# Mutating a nanobody against bacterial phosphoenolpyruvate synthase

A histidine, followed along its loop by proline, valine and threonine, marked the site studied on bacterial phosphoenolpyruvate synthase. Strands and a short helical stretch also lined this surface.

Target sequence: MVQSEVSGICFTVHPVTKDYDQMIIEAGFGLGEAIVSGQITPDTYVIHKKKLTLLEVNVSEQSLAIVRGAKGTVHKKLNTKVGSKQKLNGKQIMELANLCLKIESHYRHPQDIEWTFSRKKFYITQSRPITTL

Starting nanobody (VHH) sequence: QLQLVESGGGLVQPGGSLRLSCAASGFTIGDVYMAWVRQPHGKGLEYIATIFGTKGSTYYSDSVKGRFTISRDNAKNTLYLQMNSLKPEDTAMYYCARLRFGHGKIIDYKGQGTQVTVSS

This is the structural model for those sequences.
């Protein structure tokens, strides 16, 4: 059994279309470093912020995860069965979306949020304003 | 090895049409956000059309809405841009791009581009 940690990002405004009613979440198994470095293709979830509904769910196969090892991080190969699974379920996606909306509200500005999921809880590791809107 | 190769650009008169193609390799285009972006000479990049998800949801900038159509053929792993009613202000280098949204880096990978010139 592979114990997996899910990490990713959230843009509280769609950074390309500039749609303030949409939120983008990217998610991958393991540490967020794999997403940042471009080593994996994450899942992408598009949420309508006012309706709190999933507009799109795109699941990507992940063949590699970066995980914590005894002496830092290691690359771990994922078999197709594990790597093809959706990284967050619908309840988890909505929980994260609500958390990210509260963060946006707190700063009163669209946010680029880094998060991790471990032991049934979400942790916000960084939040910064989106400056390219 | 990731590769995006654009083709189909050229010289066209105002009111004309062109169809751009982008052959992708090293990843599956149906799994990610794909876009056409353009760069007029001496100006910044403009995102003009995107396609995403199993249903192929699309978005167009106001500058091209109603005139351009993004599409894809997942079996050929190829992205397309049908450009109709072309105007001189559409003159630009056109790039096929894979988008990722982490860490302020929106364009994850983009091709070498294909030039579109709309001129009498």

All structures and outcomes here were computed, and none was measured at the bench. Each mutant was built on and compared with the best design so far, called the template. Residues are numbered sequentially along each chain, not by an antibody scheme, and all mutations were in the binder.

## 1. G53V, K55V and F101M

Binder G53 and K55 grazed target E56, while binder F101 lay against target F11, P15, V16, I24 and E26, with a backbone hydrogen bond to E26. The combined G53V, K55V and F101M change was predicted to hurt binding severely. No reliable pose emerged. Losing a well-surrounded aromatic ring was a plausible cause, although either valine could have contributed.

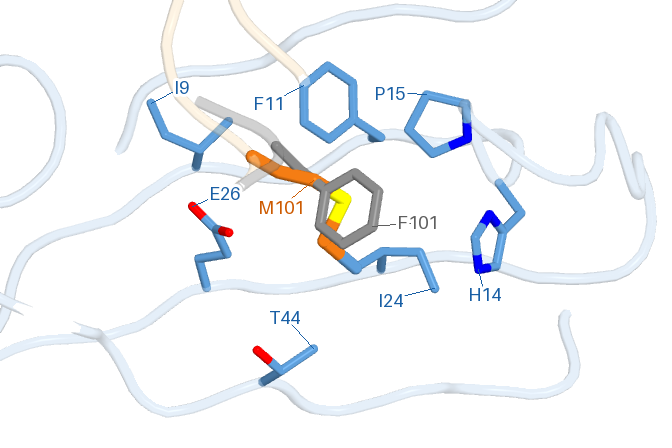
F101M near target F11, P15, I24 and E26, with the old side chain in gray, the new one in orange and target residues in blue. Here and below, any dashes link polar atoms that lie close in one sampled model; a bond that most other predictions lack is treated as absent in the text.

## 2. F52H, G53R and L99V

Binder F52 rested on target T44, V46, E56 and N58, whereas binder G53 and L99 made only marginal contacts. As a result of F52H, G53R and L99V, much of the predicted affinity was lost. The mutant could not be placed with confidence. A more polar ring next to a bulky arginine may have suited the target's strands poorly.

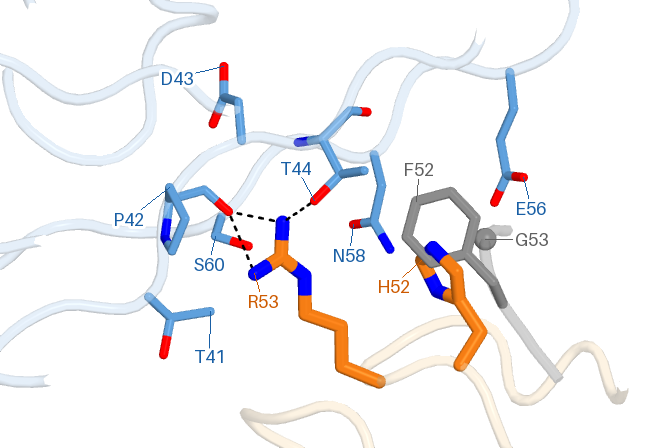
F52H and G53R beside target T44, E56 and N58.

## 3. R98N

Binder R98 only brushed target T41. The binder bearing R98N underperformed the template in the prediction, and its pose was uncertain. So faint a contact did not explain the loss, though the arginine may have helped to support the binder loop that follows it.

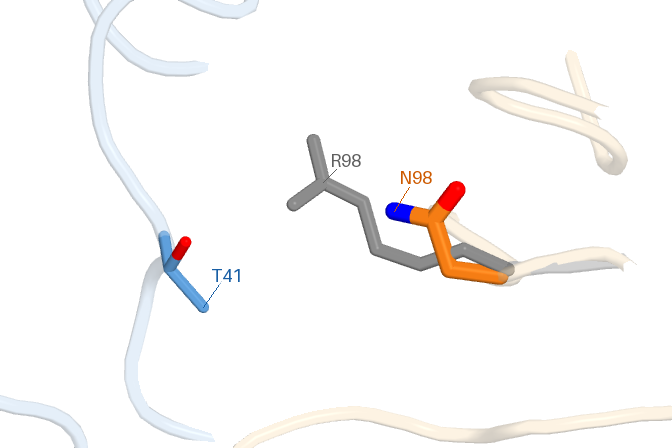
R98N with target T41.

## 4. F52T, G53R and R98L

Binder F52 covered the target strands around T44 and N58, with binder G53 skimming target E56 and N58 and binder R98 near target T41. For the F52T, G53R and R98L mutant, binding was expected to be far weaker than the template's. No dependable complex was obtained. Threonine probably could not cover the same surface as a phenyl ring, but its effect was not separated from the others.

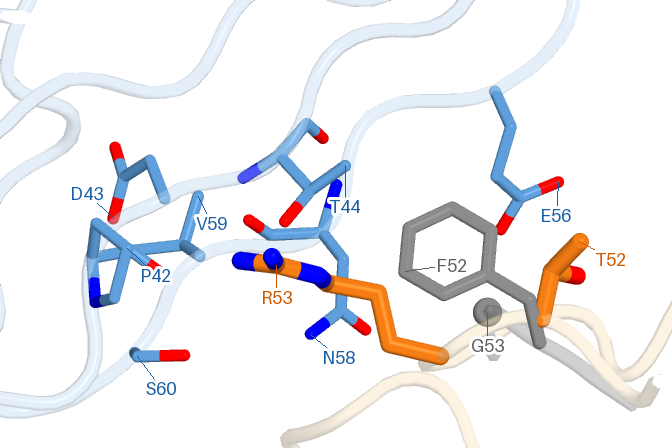
G53R and F52T, laid onto the template's pose, near target T44, E56 and N58.

## 5. Y33N

Binder Y33 hydrogen-bonded to target H14 and leaned against both H14 and T44. The predicted call for Y33N was a large reduction in binding. The new contacts could not be assigned. Asparagine can still form hydrogen bonds but is much smaller than tyrosine, which suggested that the position needed the reach and packing surface of a ring.

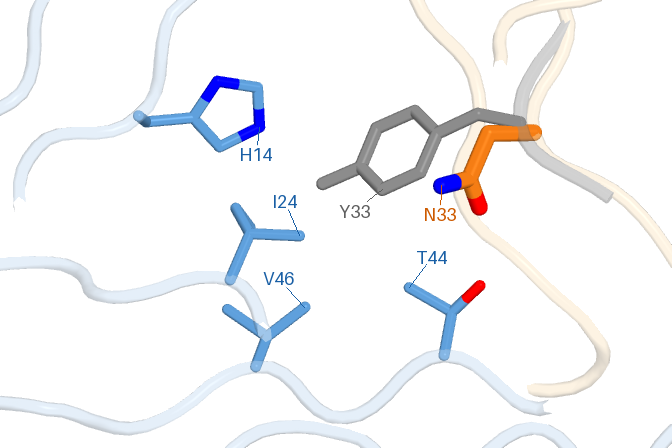
Y33N, laid onto the template's pose, among target H14, I24, T44 and V46.

## 6. R100L

Binder R100 formed a hydrogen bond to the backbone of target I40 and sat against target P42. The R100L change badly hurt predicted binding and left no trustworthy pose. Arginine can donate hydrogen bonds to backbone carbonyls from the end of a long side chain. Leucine cannot, so the mutation likely removed a polar anchor.

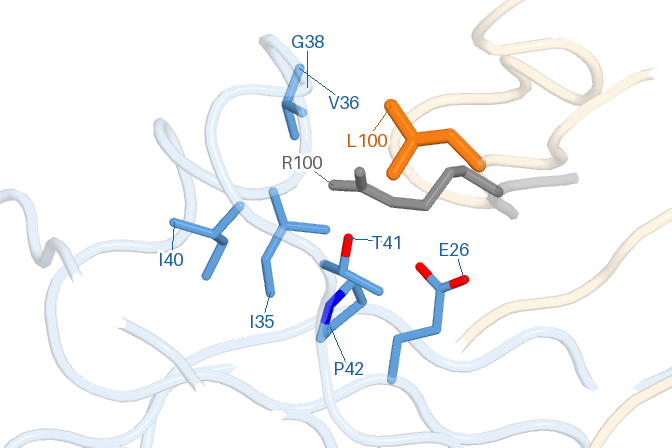
R100L near target V36, G38, I40 and P42.

## 7. F52H

Binder F52, which contacted target T44, V46, E56 and N58, was next mutated alone. With F52H, modelled affinity toward the target was lost, and the binder's placement became doubtful. The smaller, more polar ring presumably packed less well on the strands. The loss was milder than in mutant 2, implying that G53R, L99V or both had added to the damage there.

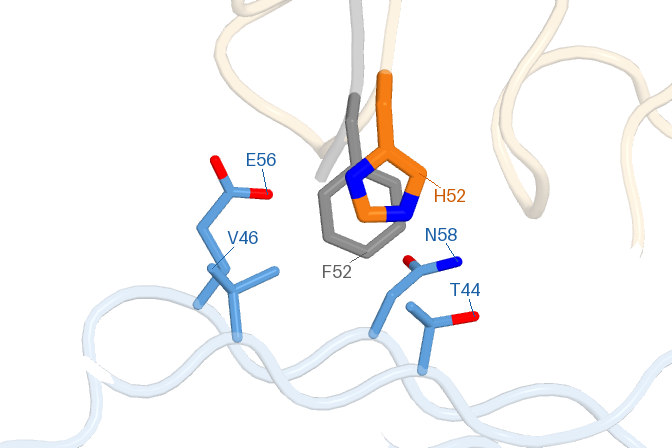
F52H against target T44, V46, E56 and N58.

## 8. Y33F, Y59M and F101Y

Binder Y33 engaged target H14 and T44, binder Y59 met target T17, and binder F101 occupied the patch around target F11 and I24. The binder bearing Y33F, Y59M and F101Y was predicted to underperform the template by a wide margin. It had no well-defined pose. An added hydroxyl at position 101 may have been costly in a largely nonpolar patch, but no single mutation could be blamed.

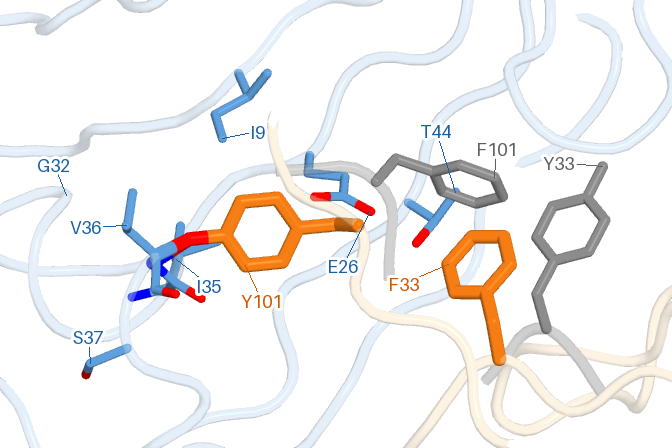
F101Y and Y33F with target I9, E26, I35, V36 and T44.

## 9. G30S

Binder G30 lay just within reach of target N58. For the G30S mutant, binding was expected to be on par with the template's. Serine made the same glancing contact, suggesting room for a side chain at this edge of the interface. The mutation was not kept, and the starting design remained the template.

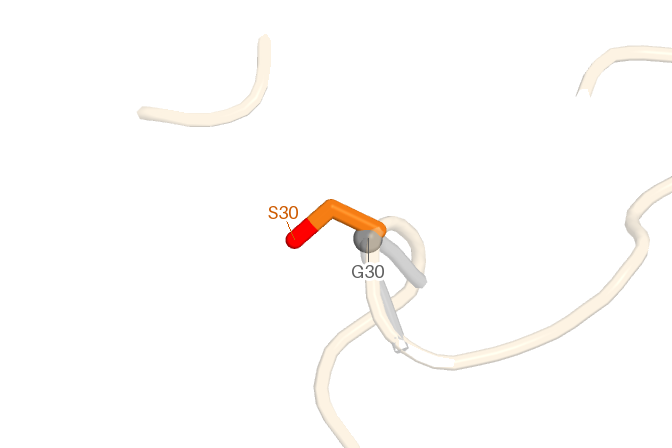
G30S, with no target residue close enough to be drawn.

## 10. G102R

Binder G102 made faint contact with target I9, F11 and E26. For G102R, the prediction was enhanced binding, and this mutant became the template.

The arginine lightly touched target F11 and the stretch from I35 to G38. Its neighbor, binder H103, gained a hydrogen bond to target D112 and packing against target R128 while leaving target V36. Binder V32 also lost its packing on target T41. Because the arginine's own contacts were slight, the benefit may have come from repositioning the loop.

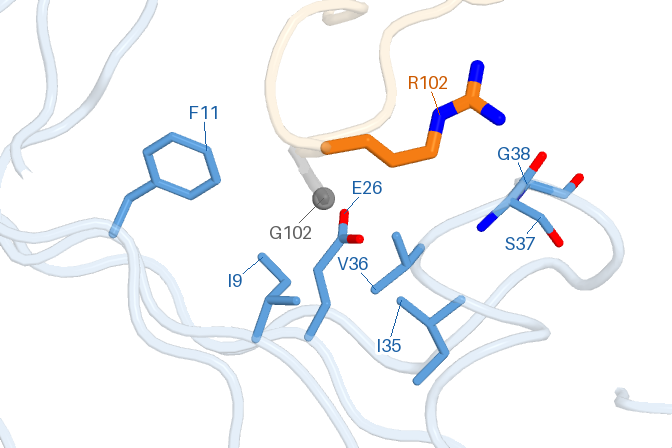
G102R near target F11, I35, V36, S37 and G38.

## 11. G30R, T54N and K105L

Binder G30 and T54 both grazed target N58, the latter also reaching target E56, and binder K105 had no consistent partner. The G30R, T54N and K105L change helped predicted binding, and all three mutations were carried forward.

Binder R30 stayed peripheral, N54 made a backbone hydrogen bond with target E56, and L105 settled on target V16. Binder Y33, T50 and Y59 also closed around that valine as binder Y47 left it. Packing was lost between binder F101 and target H14, and between binder I106 and target P15. Better burial of the valine and the added hydrogen bond were both plausible explanations.

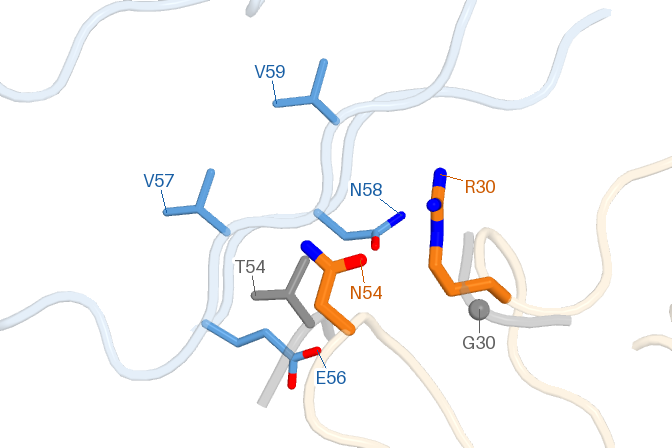
T54N and G30R along target E56, V57, N58 and V59.

## 12. R102G, L105K and D108E

In the template, binder R102 rested on target V36 and binder L105 on target V16, while binder D108 had no stable contact. As a result of R102G, L105K and D108E, predicted affinity was lost, so the template was retained.

Binder G102 made a backbone hydrogen bond to target E26, K105 disengaged, and E108 brushed target G38. Binder Y33, T50 and Y59 withdrew from target V16. The return of binder Y47 there, and new backbone hydrogen bonds between binder D31 and target N58 and S60, did not compensate. This fitted a role for nonpolar cover on the valine, without isolating it.

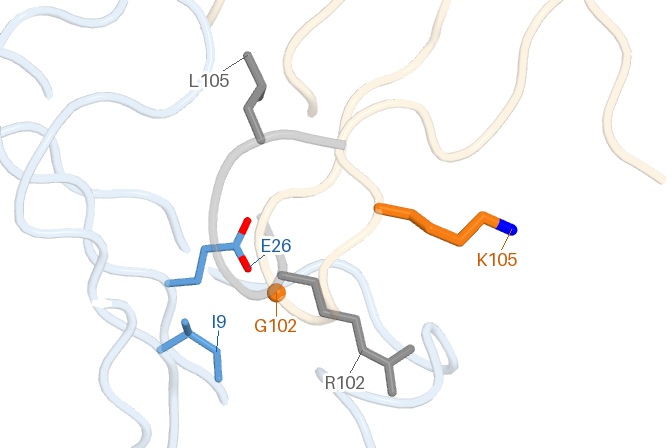
R102G and L105K with target I9 and E26, the old binder laid onto the new pose.

## 13. D31W, F52I and R100A

Binder D31 hydrogen-bonded to target N58 and touched S60, and binder F52 lay on target T44, E56 and N58. Binder R100 now bonded to the backbone of target I35 and V36. The binder bearing D31W, F52I and R100A fell far short of the template in the prediction, with no credible pose. Removing two hydrogen-bonding side chains and a packed ring probably weakened several parts of the interface at once.

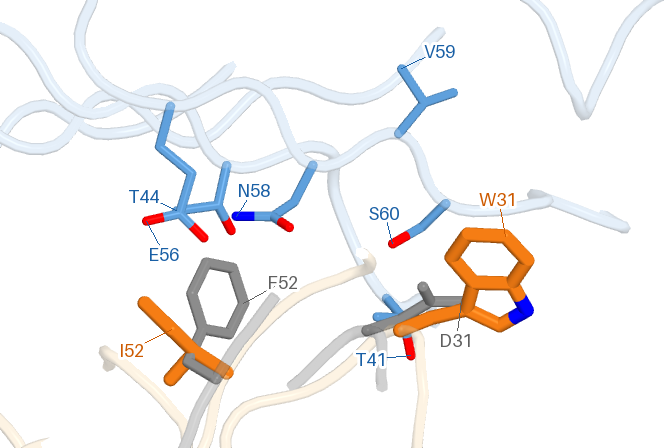
D31W and F52I near target T44, E56, N58 and S60.

## 14. Y33F

Binder Y33 still hydrogen-bonded to target H14 and was nestled among target H14, V16 and I24. For the Y33F mutant, binding was expected to be stronger than the template's, and the mutation was adopted.

Phenylalanine kept that packing without the hydrogen bond. Binder K55 gained contact with target E56, while binder Y59 left target V16. Together with Y33N, this suggested that the ring mattered and that the hydroxyl did not repay the cost of partial burial. It also pointed to Y59M or F101Y as the problem in mutant 8, although that template differed.

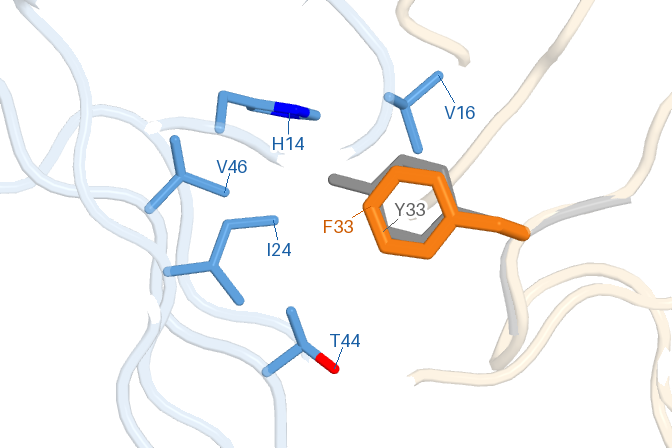
Y33F among target H14, V16, I24 and T44.

## 15. R100F

Binder R100 hydrogen-bonded to the backbone of target V36 and lay against target G38. The computed verdict on R100F was sharply reduced binding. Phenylalanine packed against target I35, V36 and G38, binder H103 gained a backbone hydrogen bond with target D112, and binder K55 lost its packing on target E56. As with R100L, a nonpolar side chain apparently could not replace arginine's polar grip, even when it found a surface to rest on.

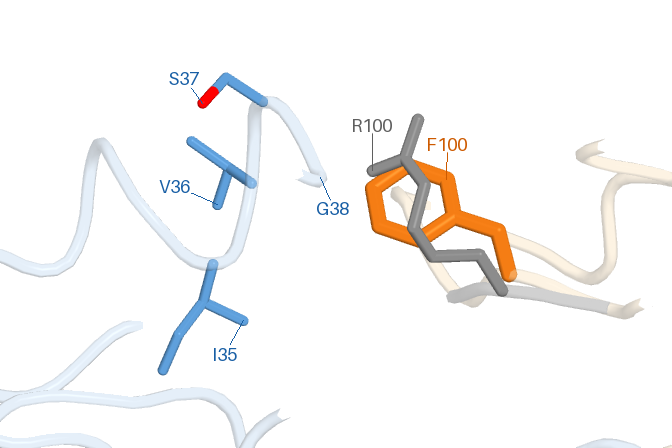
R100F beside target I35, V36, S37 and G38.

## 16. T50L, F52D and R100S

Binder T50 touched target V16, binder F52 covered target T44, E56 and N58, and binder R100 held the backbone of target V36. The T50L, F52D and R100S change was predicted to hurt binding greatly. No reliable geometry was available. Aspartate may have been repelled by target E56, and serine was probably too short to replace the arginine, but the individual costs were unresolved.

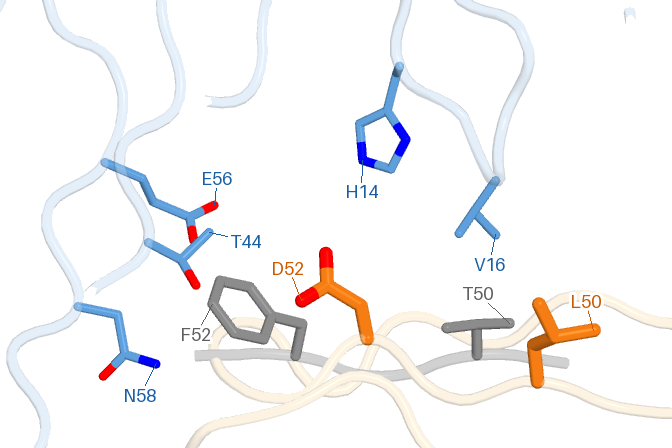
F52D and T50L near target V16, T44, E56 and N58.

## 17. F52I, F101Y and R102S

Binder F52 lay on the same strands, binder F101 contacted target F11, P15, V16, I24 and E26, and binder R102 skimmed target V36. As a result of F52I, F101Y and R102S, modelled affinity dropped steeply, and the pose was indeterminate. The result was consistent with a preference for phenylalanine at positions 52 and 101, though losing the arginine could also have mattered.

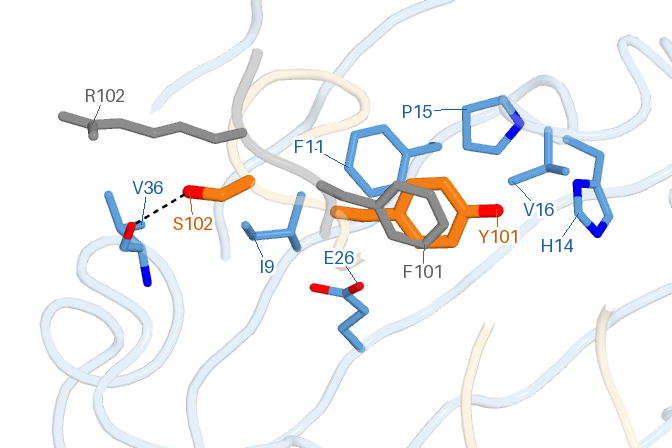
F101Y and R102S with target F11, P15, V16, E26 and V36.

## The resulting design and the target's preferences

Mutant 14 was the best design overall. It carried G30R, Y33F, T54N, G102R and K105L, had a confidently modelled interface, and was predicted to bind far better than the starting nanobody.

Final sequence: QLQLVESGGGLVQPGGSLRLSCAASGFTIRDVFMAWVRQPHGKGLEYIATIFGNKGSTYYSDSVKGRFTISRDNAKNTLYLQMNSLKPEDTAMYYCARLRFRHGLIIDYKGQGTQVTVSS

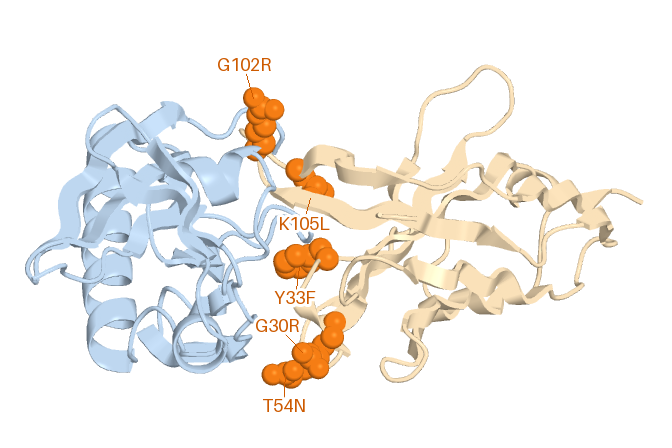
The whole final complex, with the target in pale blue, the binder in pale orange and side chains that differ from the start as orange spheres.

The predictions favored nonpolar cover over the target's H14 to V16 loop and the adjoining F11 and I24. Binder F33 and F101 supplied the rings, T50 and L105 helped enclose target V16, and Y59 rested on target T17. Phenylalanine was preferred to tyrosine at position 33. Support for F101 and L105 was less direct, because neither position was mutated alone.

Along the target's strands, the predictions favored phenylalanine at binder position 52, flanked by polar side chains. Binder D31, N54 and K55 made hydrogen bonds along the target segment from L55 to N58. Near the target's short helix, arginine was favored at binder position 100, where it bonded to the backbone of target V36. Arginine also outperformed glycine at position 102, possibly by helping binder H103 reach target R128.

The changes to avoid, on these predictions, were nonpolar replacements for binder R100, smaller polar residues at positions 33 and 52, and R98N, despite the slight contact at that position. Every combination that altered binder G53 or F101 also fared poorly, whereas peripheral position 30 tolerated both serine and arginine.